# Binder notebook: a nanobody against the four helix bundle protein

Target: four helix bundle protein, from Bacteria, numbered from 1 along the chain: MANIEIMKQIIRSSGSVGANYIEANEALSKKDFAMRVKICRKEAKESRYWLKLIEVMGEDTEKRRQSLINEATELMKIFGSIVEKVK

Starting nanobody, also numbered straight along its chain: QVQLQESGGGLVQPGGSLRLSCAASGSDFIAYIMGWYRQVPGKERELVATISRRGTTIFADSARGRFTISRGNAKNTVYLQMNNLKPEDTAVYYCWSLVLSPFSPVTWGQGTQVTVSS

This is the structural model for those sequences.
Amino acid sequence: MANIEIMKQIIRSSGSVGANYIEANEALSKKDFAMRVKICRKEAKESRYWLKLIEVMGEDTEKRRQSLINEATELMKIFGSIVEKVK
Amino acid sequence: QVQLQESGGGLVQPGGSLRLSCAASGSDFIAYIMGWYRQVPGKERELVATISRRGTTIFADSARGRFTISRGNAKNTVYLQMNNLKPEDTAVYYCWSLVLSPFSPVTWGQGTQVTVSS
């Protein structure tokens, strides 16, 4: 039961990263670009949070979970670097 | 899947110029945001420049005014023109593409060495 709700949140937040990333690439100004990337960072951070909470069964699934946590962490760092350099 | 191949690194004297190239190949248009990071030994990778599909550019303070980033006519090639190079620009330069997919959200090239010394 709780895992189903956590999975829904992962799907929502990861989907939001993708949608805002697409919007960032179509942005007509640095300000709009930065705003979309900030949202991407926030949603990647949220995705990582939900991935840390989800319970999985089996060694292969646990490896996939940890791999996705690492990917979300890398996204947070990249999005953060981009936001820092917008001036 | 997107694969990145860098070229154009080398040894130059202070004040010189280099042009780095990065060719992206893959099945689709997944590589929307592309750019360059660099890594000095013993330090973390740092952003140098990014360019979006529409041409929005972001530069690190150290690169602003000296470096230019552009996309080629084929859309999947990016160039980093580095002018007035300084010894502190010595690093391995990595091309990267921000690809949001379930399997590989970020793609990195293998790196190309840039050395600036007298």

Structures and outcomes alike are computed, not measured: each change in binding reflects how a structure prediction model scored that variant's interface.

## CDR2 and the tip of CDR3

Round 1 tested Thr50Ser/Pro102Ser/Pro105Thr, one mutation in CDR2 and two in CDR3 of the starting design. The set was expected to hurt binding. The model had no reliable placement for the starting nanobody on the target, and none for the variant, so no contacts could be compared and the drop stays unexplained. The starting design remained the parent sequence.

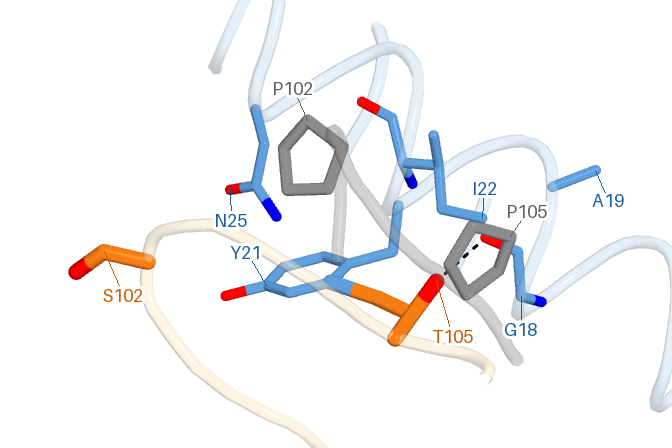
Close-up of Pro105Thr and Pro102Ser, with the old binder laid onto the new pose: old side chains gray, new ones orange, and target residues Gly18, Ala19, Tyr21, Ile22 and Asn25 blue. The close-ups each come from a single predicted structure, whose polar contacts are dashed; a bond that most other predictions lack is treated as absent in the text.

Round 2 changed a single CDR2 residue, Thr56Ile. This was expected to help greatly, and it became the parent sequence. Thr56 had no dependable position to describe, whereas Ile56 settled against the target's Ser29, Lys30 and Phe33. A likely reason is that isoleucine offers a larger, fully greasy side chain to Phe33, where threonine is smaller and carries a hydroxyl.

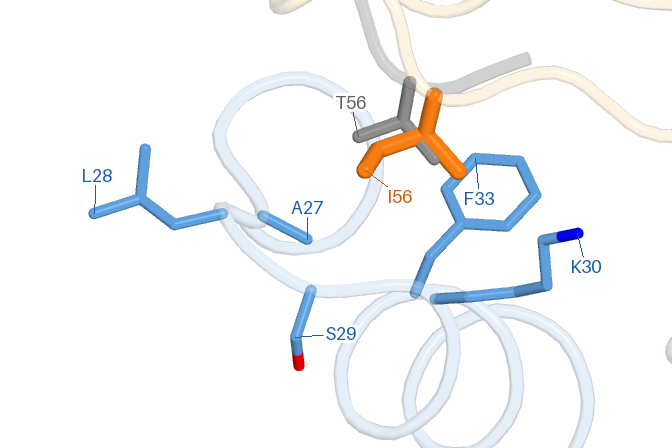
Close-up of Thr56Ile beside target residues Ala27, Leu28, Ser29, Lys30 and Phe33.

Round 3 paired Ser52Leu in CDR2 with Ser104Tyr in CDR3. Together they were expected to hurt badly, and the parent was kept. In the parent, the binder's Ser52 lay against the target's Phe33, and Ser104 only grazed Glu71 and Leu75. The variant had no trustworthy pose. Both mutations put a much larger side chain where a small one had fitted, which may be the problem, but the pair does not show which one mattered.

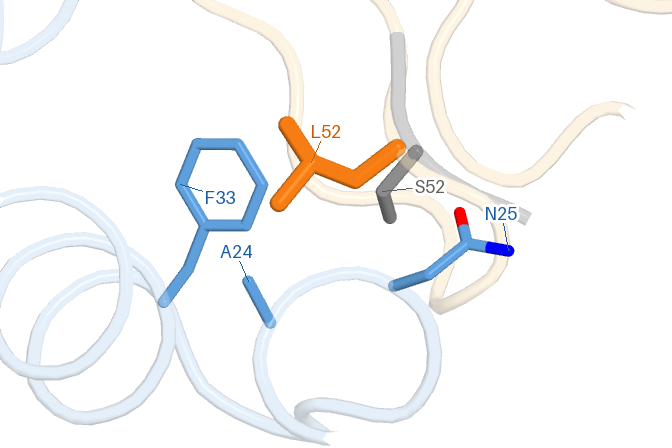
Close-up of Ser52Leu, the variant laid onto the earlier design's pose, with target residues Ala24, Asn25 and Phe33.

## CDR1 and the length of CDR3

Round 4 made two small swaps, Ile33Val in CDR1 and Val99Ile in CDR3. The pair was expected to hurt, so the parent stayed. Ile33 had made a backbone hydrogen bond to the target's Tyr21 and rested on Tyr21, Asn25 and Phe33. Val33 gained a backbone hydrogen bond to Asn25 but lost its side-chain packing there, while residue 99 lost a faint contact with Tyr21. Valine's smaller greasy surface may have cost something at position 33, though Val99Ile could also have contributed.

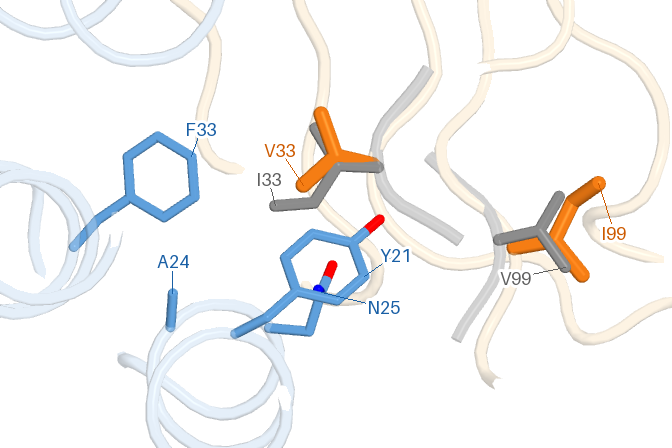
Close-up of Ile33Val and Val99Ile near target residues Tyr21, Ala24, Asn25 and Phe33.

Round 5 tried Pro102Glu/Val106Phe, both in CDR3. Binding was expected to be hurt, and the parent carried on. Pro102 had only skimmed the target's Ser14, and Glu102 held nothing steadily. Val106 had sat against Glu74 and Ile78; Phe106 met Glu71, Glu74 and Leu75 instead. Nearby, Pro105 gained Leu75, but Phe103 left Ser14 and Trp108 lost its hydrogen bond to Glu74. The bulk of phenylalanine may have disturbed these neighbors, though Glu102 cannot be ruled out.

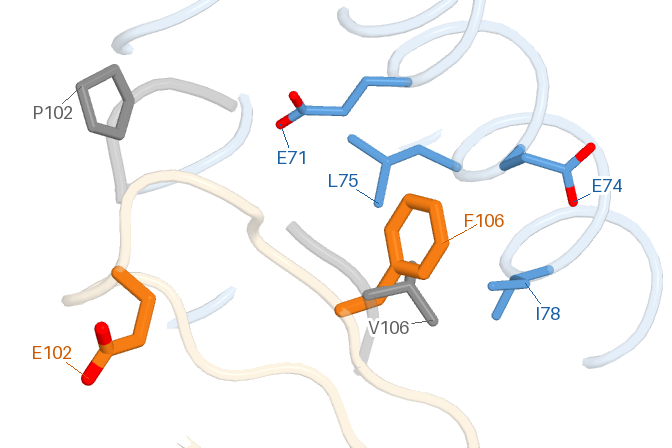
Close-up of Val106Phe and Pro102Glu with target residues Glu71, Glu74, Leu75 and Ile78.

Round 6 combined Phe103Tyr and Pro105Leu, again in CDR3. The model expected this to hurt, leaving the parent in place. Phe103 had been lodged among the target's Ser14, Ser47, Leu51 and Leu68, and Tyr103 kept no lasting contact. Pro105 had brushed Glu71, while Leu105 pressed against Leu75. That new greasy contact evidently did not make up for the rest, and the contacts do not settle which mutation was at fault.

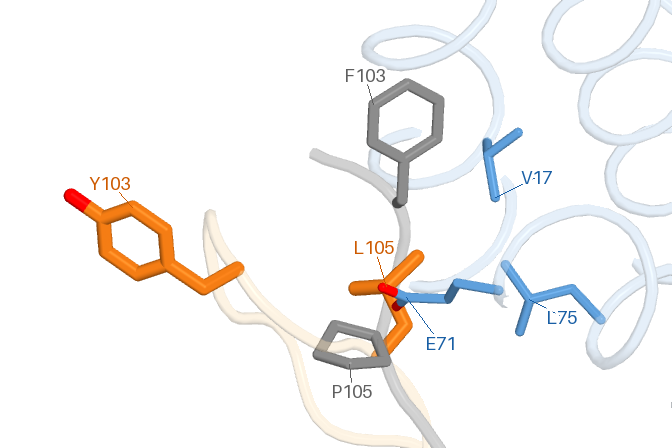
Close-up of Phe103Tyr and Pro105Leu, with the old binder laid onto the new pose and target residues Val17, Glu71 and Leu75.

## The far edge of CDR2

Round 7 joined Ile58Glu in CDR2 to Ser104Leu in CDR3. Severe harm was expected, and the parent held. Ile58 had covered the target's Lys30, Phe33, Lys85 and Val86; Glu58 kept only Val86. Leu104 did find Val17, Tyr21 and Leu75, and Ile56 added Ala27, but Trp96 lost Ile82 and Trp108 lost its hydrogen bond to Glu74. Glutamate's charge probably sits poorly beside Phe33 and Val86, even with two lysines close by. Ser104Leu may share the blame.

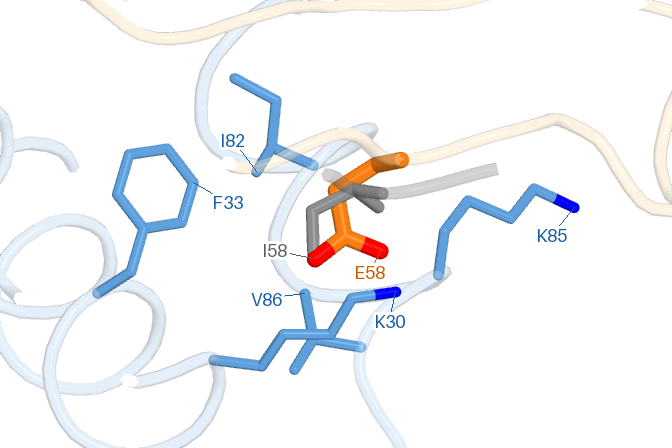
Close-up of Ile58Glu with target residues Lys30, Phe33, Ile82, Lys85 and Val86.

Round 8 made one mutation, Phe59Leu, at the next position along. It was expected to leave binding about the same, and the parent was not replaced. Both side chains did no more than graze the target's Lys85. With so little contact to lose, the exchange of one greasy residue for another had little reason to matter.

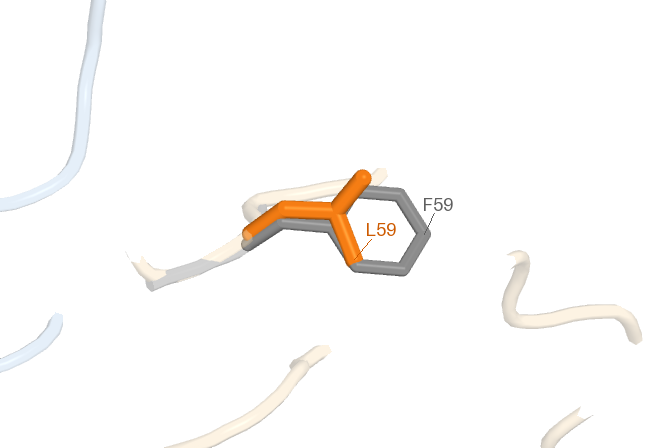
Close-up of Phe59Leu, where no target residue is close enough to be drawn.

Round 9 tested Ile56Thr/Leu100Phe/Val106Thr, the first in CDR2 and the others in CDR3. The set was expected to hurt severely, and the parent survived. Ile56 had touched the target's Ser29, Lys30 and Phe33, Leu100 had touched Gly18, Tyr21 and Ile22, and Val106 had touched Glu74 and Ile78. No secure pose was left for any of them. Ile56Thr exactly undid round 2, so the loss of that greasy side chain probably explains much of the damage; the share of the other two is unknown.

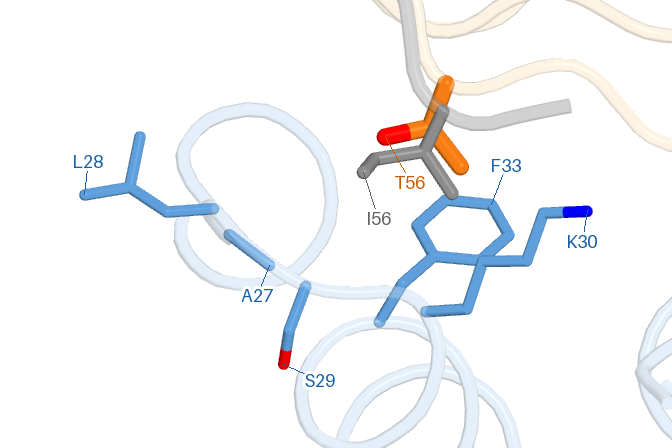
Close-up of Ile56Thr beside target residues Ala27, Leu28, Ser29, Lys30 and Phe33.

## All three loops

Round 10 brought together Ile33Pro, Ile56Phe and Phe103Tyr, one mutation in each CDR. It was expected to hurt greatly, so the parent remained. Ile33's backbone hydrogen bond to the target's Tyr21, Ile56's contact with Phe33 and Phe103's place among Ser14, Ser47, Leu51 and Leu68 all belonged to the parent's pose, and the variant had no reliable one. Phe56 is bulkier than the isoleucine it replaced and may not fit, but three changes at once leave the cause open.

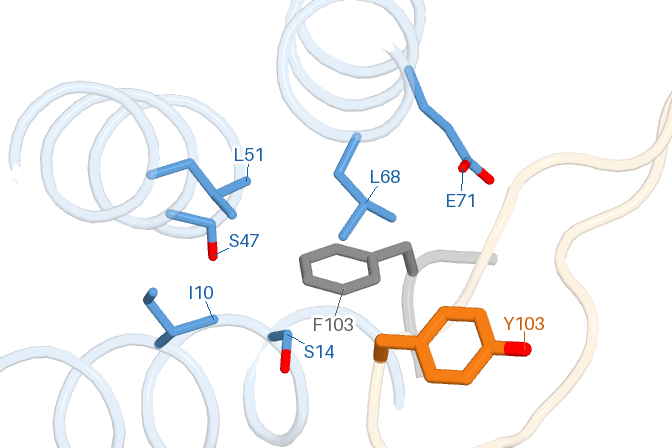
Close-up of Phe103Tyr with target residues Ile10, Ser14, Ser47, Leu51, Leu68 and Glu71.

Round 11 changed Ile58Asp alone. Binding was expected to suffer badly, and the parent was retained. Ile58 had rested on the target's Lys30, Phe33, Lys85 and Val86, and with Asp58 the model lost its confidence in the pose. Here nothing else had changed, so the loss belongs to this position. A short, charged side chain probably cannot replace a greasy one against Phe33 and Val86.

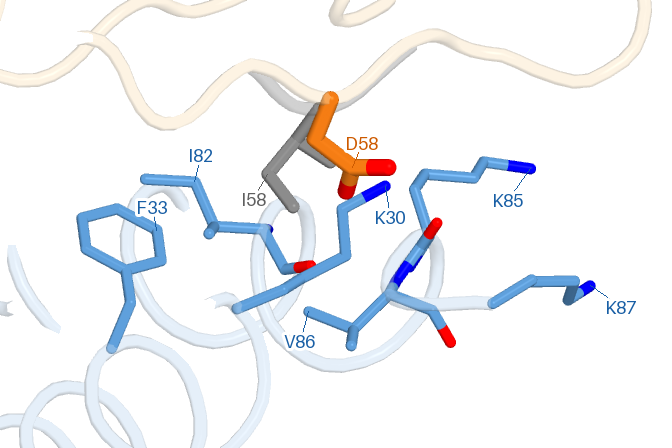
Close-up of Ile58Asp, the variant laid onto the earlier design's pose, with target residues Lys30, Phe33, Ile82, Lys85, Val86 and Lys87.

Round 12 put Ala31Ile in CDR1 together with Leu100Ser in CDR3. The pair was expected to hurt, and the parent stood. Ala31 had given the target's Asn25 only a light touch, which Ile31 did not keep. Leu100 had lain against Gly18, Tyr21 and Ile22, and Ser100 held none of them. Elsewhere Arg53 lost its salt bridge with Glu26, Phe103 lost Ser14 and Val106 lost Glu74. Serine is probably too small and polar to do leucine's work, although Ala31Ile was not tested separately.

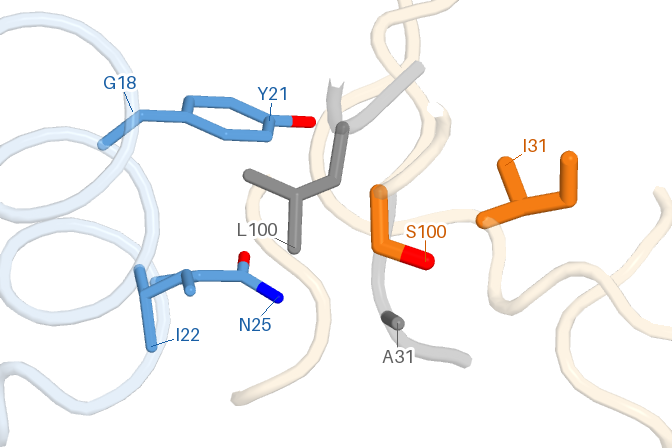
Close-up of Leu100Ser and Ala31Ile near target residues Gly18, Tyr21, Ile22 and Asn25.

Round 13 tested two CDR2 mutations, Arg53Val/Ile56Phe. They were expected to hurt severely, and the parent was kept. Arg53 had made a backbone hydrogen bond to the target's Asn25, rested its side chain there and formed a salt bridge with Glu26. Ile56 had covered Ser29, Lys30 and Phe33. No dependable pose remained. Valine has no charge with which to answer Glu26, a plausible cause, but the larger Phe56 may have done as much harm.

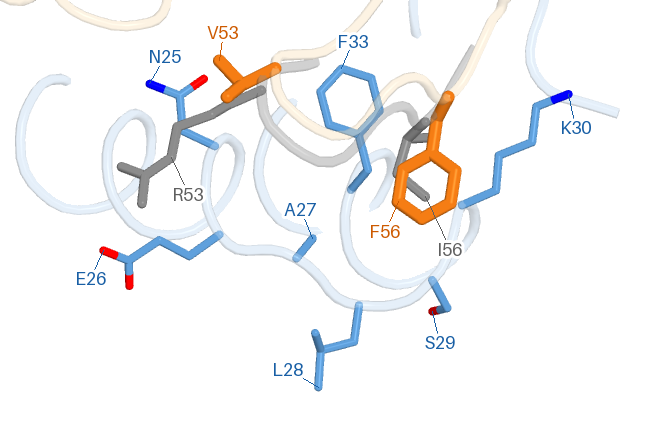
Close-up of Ile56Phe and Arg53Val with target residues Asn25, Glu26, Ala27, Leu28, Ser29, Lys30 and Phe33.

## CDR1 beside Tyr21 and Asn25

Round 14 replaced the small CDR1 residue at position 31 with a large aromatic one, Ala31Tyr. No real change was expected, and the parent was left as it was. Alanine and tyrosine alike made only a passing contact with the target's Asn25. The added size seems to have found nothing more to hold.

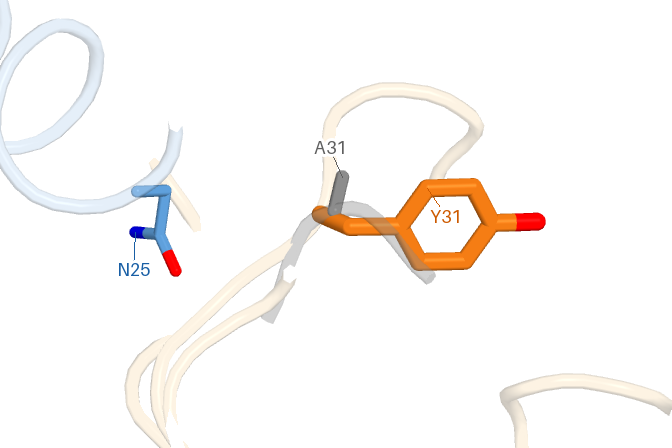
Close-up of Ala31Tyr beside target residue Asn25.

Round 15 returned to CDR2 with Ile58Tyr/Phe59Glu. Heavy damage was expected, and the parent stayed in use. Ile58 had spanned the target's Lys30, Phe33, Lys85 and Val86, while Phe59 had only grazed Lys85; the variant had no firm pose. Tyrosine is larger than isoleucine and carries a polar hydroxyl, which may not suit this spot. Glu59 adds a charge next door, so the two effects cannot be separated.

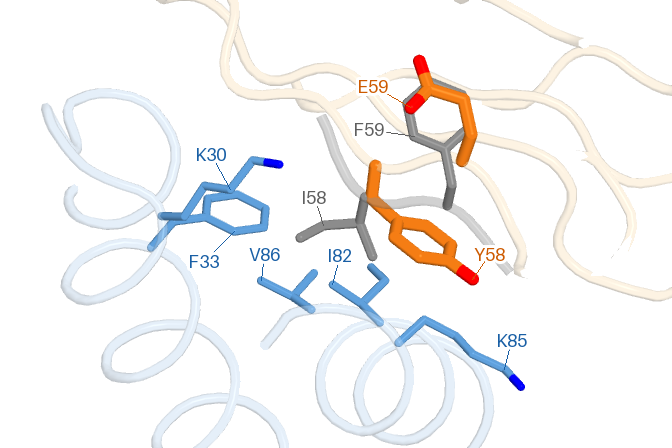
Close-up of Ile58Tyr and Phe59Glu with target residues Lys30, Phe33, Ile82, Lys85 and Val86.

Round 16 altered two neighbors in CDR1, Tyr32Asn/Ile33Leu. The pair was expected to help, and it became the new parent sequence. Tyr32 had barely reached the target's Tyr21 and Asn25, but Asn32 sat firmly against both. Leu33 kept the backbone hydrogen bond to Tyr21, added one to Asn25 and still covered Tyr21 and Phe33, though not Asn25. Thr50 lost Ile82 and Phe103 lost Ser14. The smaller, polar Asn32 probably suits the space beside polar Asn25, but the gain belongs to the pair.

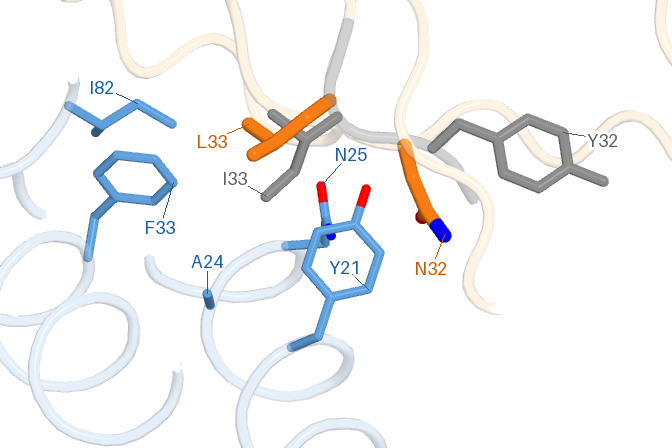
Close-up of Ile33Leu and Tyr32Asn with target residues Tyr21, Ala24, Asn25, Phe33 and Ile82.

## CDR1, CDR2 and CDR3 together

Round 17 tested Phe29Ser/Ile58Val/Val106Asn, one mutation per CDR. This was expected to hurt, and the round 16 parent was kept. Residue 29 had no steady contact before or after. Val58 kept the target's Phe33, Lys85 and Val86 but gave up Lys30. Asn106 kept Ile78 and lost Glu74. Polar asparagine is probably a poorer partner for Ile78 than valine was, though the trio does not prove it.

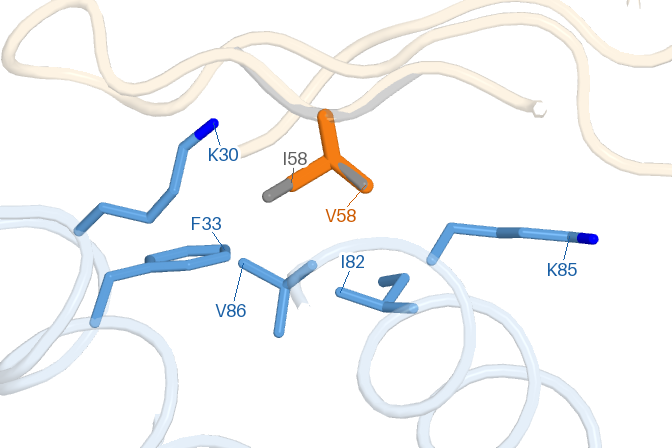
Close-up of Ile58Val with target residues Lys30, Phe33, Ile82, Lys85 and Val86.

Round 18 introduced two charges, Leu33Arg in CDR1 and Ile56Asp in CDR2. The model expected them to hurt greatly, so the parent did not change. Leu33 had covered the target's Tyr21 and Phe33, and Ile56 had covered Ser29, Lys30 and Phe33. The variant's pose could not be trusted. Both mutations set a charge where a greasy side chain had met Phe33, a likely reason for the loss, whichever weighed more.

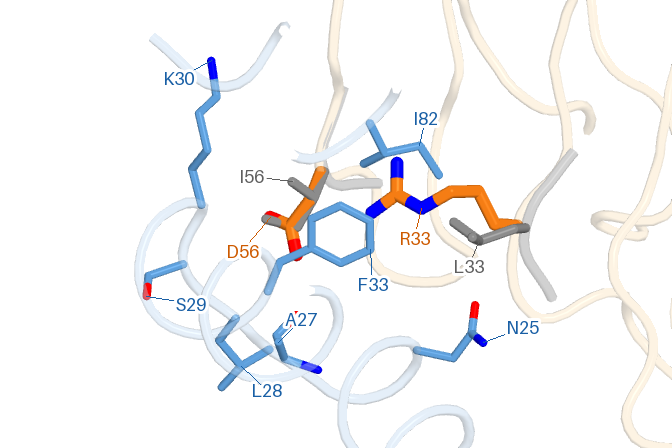
Close-up of Leu33Arg and Ile56Asp, the variant laid onto the earlier design's pose, with target residues Asn25, Ala27, Leu28, Ser29, Lys30, Phe33 and Ile82.

Round 19 combined Ile30Ser, Ile58Val and Phe103Glu, again one per CDR. It was expected to help, and it replaced the parent. Residue 30 had no steady contact in either version. Val58 kept the target's Phe33, Lys85 and Val86 without Lys30, and residue 103 lost a light touch on Glu71. Elsewhere, Arg54 gained a backbone-to-backbone hydrogen bond with Asn25, Ile56 reached Leu28 and Leu98 reached Ile78, while Asn32 lost Asn25 and Val106 lost Glu74. The new contacts fit the gain, but they do not show which mutation brought it.

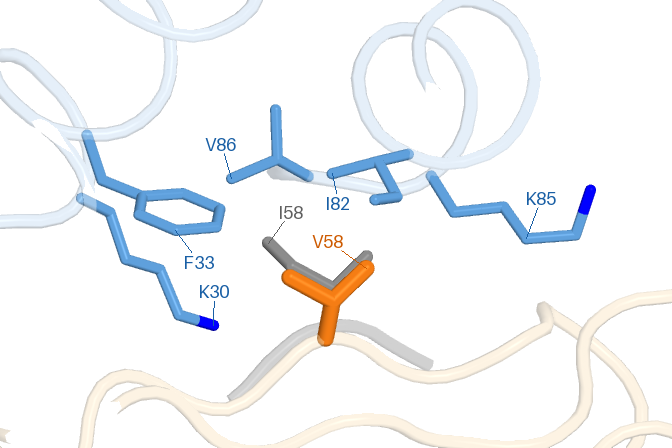
Close-up of Ile58Val with target residues Lys30, Phe33, Ile82, Lys85 and Val86.

## The final complex

The round 19 variant was the best overall, and its predicted binding was far better than the starting design's. It carries Ile30Ser, Tyr32Asn, Ile33Leu, Thr56Ile, Ile58Val and Phe103Glu.

Final nanobody: QVQLQESGGGLVQPGGSLRLSCAASGSDFSANLMGWYRQVPGKERELVATISRRGITVFADSARGRFTISRGNAKNTVYLQMNNLKPEDTAVYYCWSLVLSPESPVTWGQGTQVTVSS

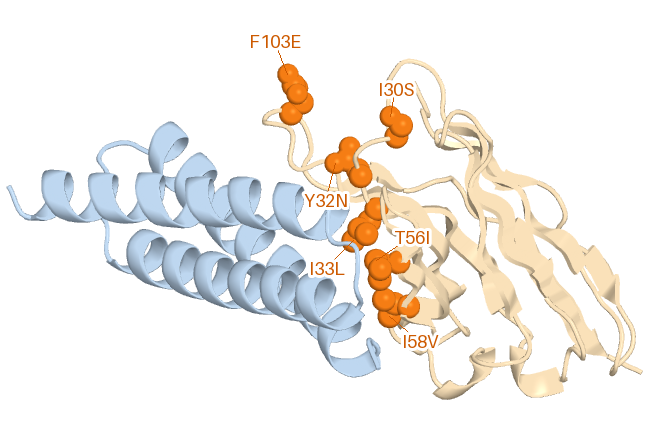
The whole final complex, target pale blue and binder pale orange, with the side chains that differ from the start as orange spheres.

The model was confident of this interface. Besides the contacts already described, the binder's Leu47 rested on the target's Ser81, Ile82 and Lys85. Arg53 and Arg54 both formed salt bridges with Glu26, and Asp61 formed one with Lys87.

## What this target wants from a binder

The predictions favor a greasy CDR2 edge against the target's Phe33. Position 56 wants isoleucine: threonine was far weaker by itself, and phenylalanine and aspartate failed in company. Position 58 wants isoleucine or valine. Aspartate alone was very harmful there, and glutamate and tyrosine fared badly in combinations.

Position 33 in CDR1 favors a medium-sized greasy residue that covers Tyr21 and Phe33. Leucine and isoleucine both served, while the sets with valine, proline or arginine lost ground. Asparagine at 32 looks useful beside Tyr21, though it was tested only together with Leu33.

In CDR3, leucine at 98 and 100 covers Tyr21, with Ile78 and Leu75 close by. Serine or phenylalanine at 100 came with losses, as did every replacement of Val106, always alongside other mutations. Position 103 is less clear: tyrosine appeared only in losing sets and glutamate in a winning one.

Charge belongs where the target can answer it: arginine at 53 and 54 facing Glu26, and aspartate at 61 facing Lys87. It is best kept away from the patch around Phe33. Bulk at 52 is also a risk, though leucine was tried there only with a second change. Positions 31 and 59 matter less, since Ala31Tyr and Phe59Leu each changed almost nothing.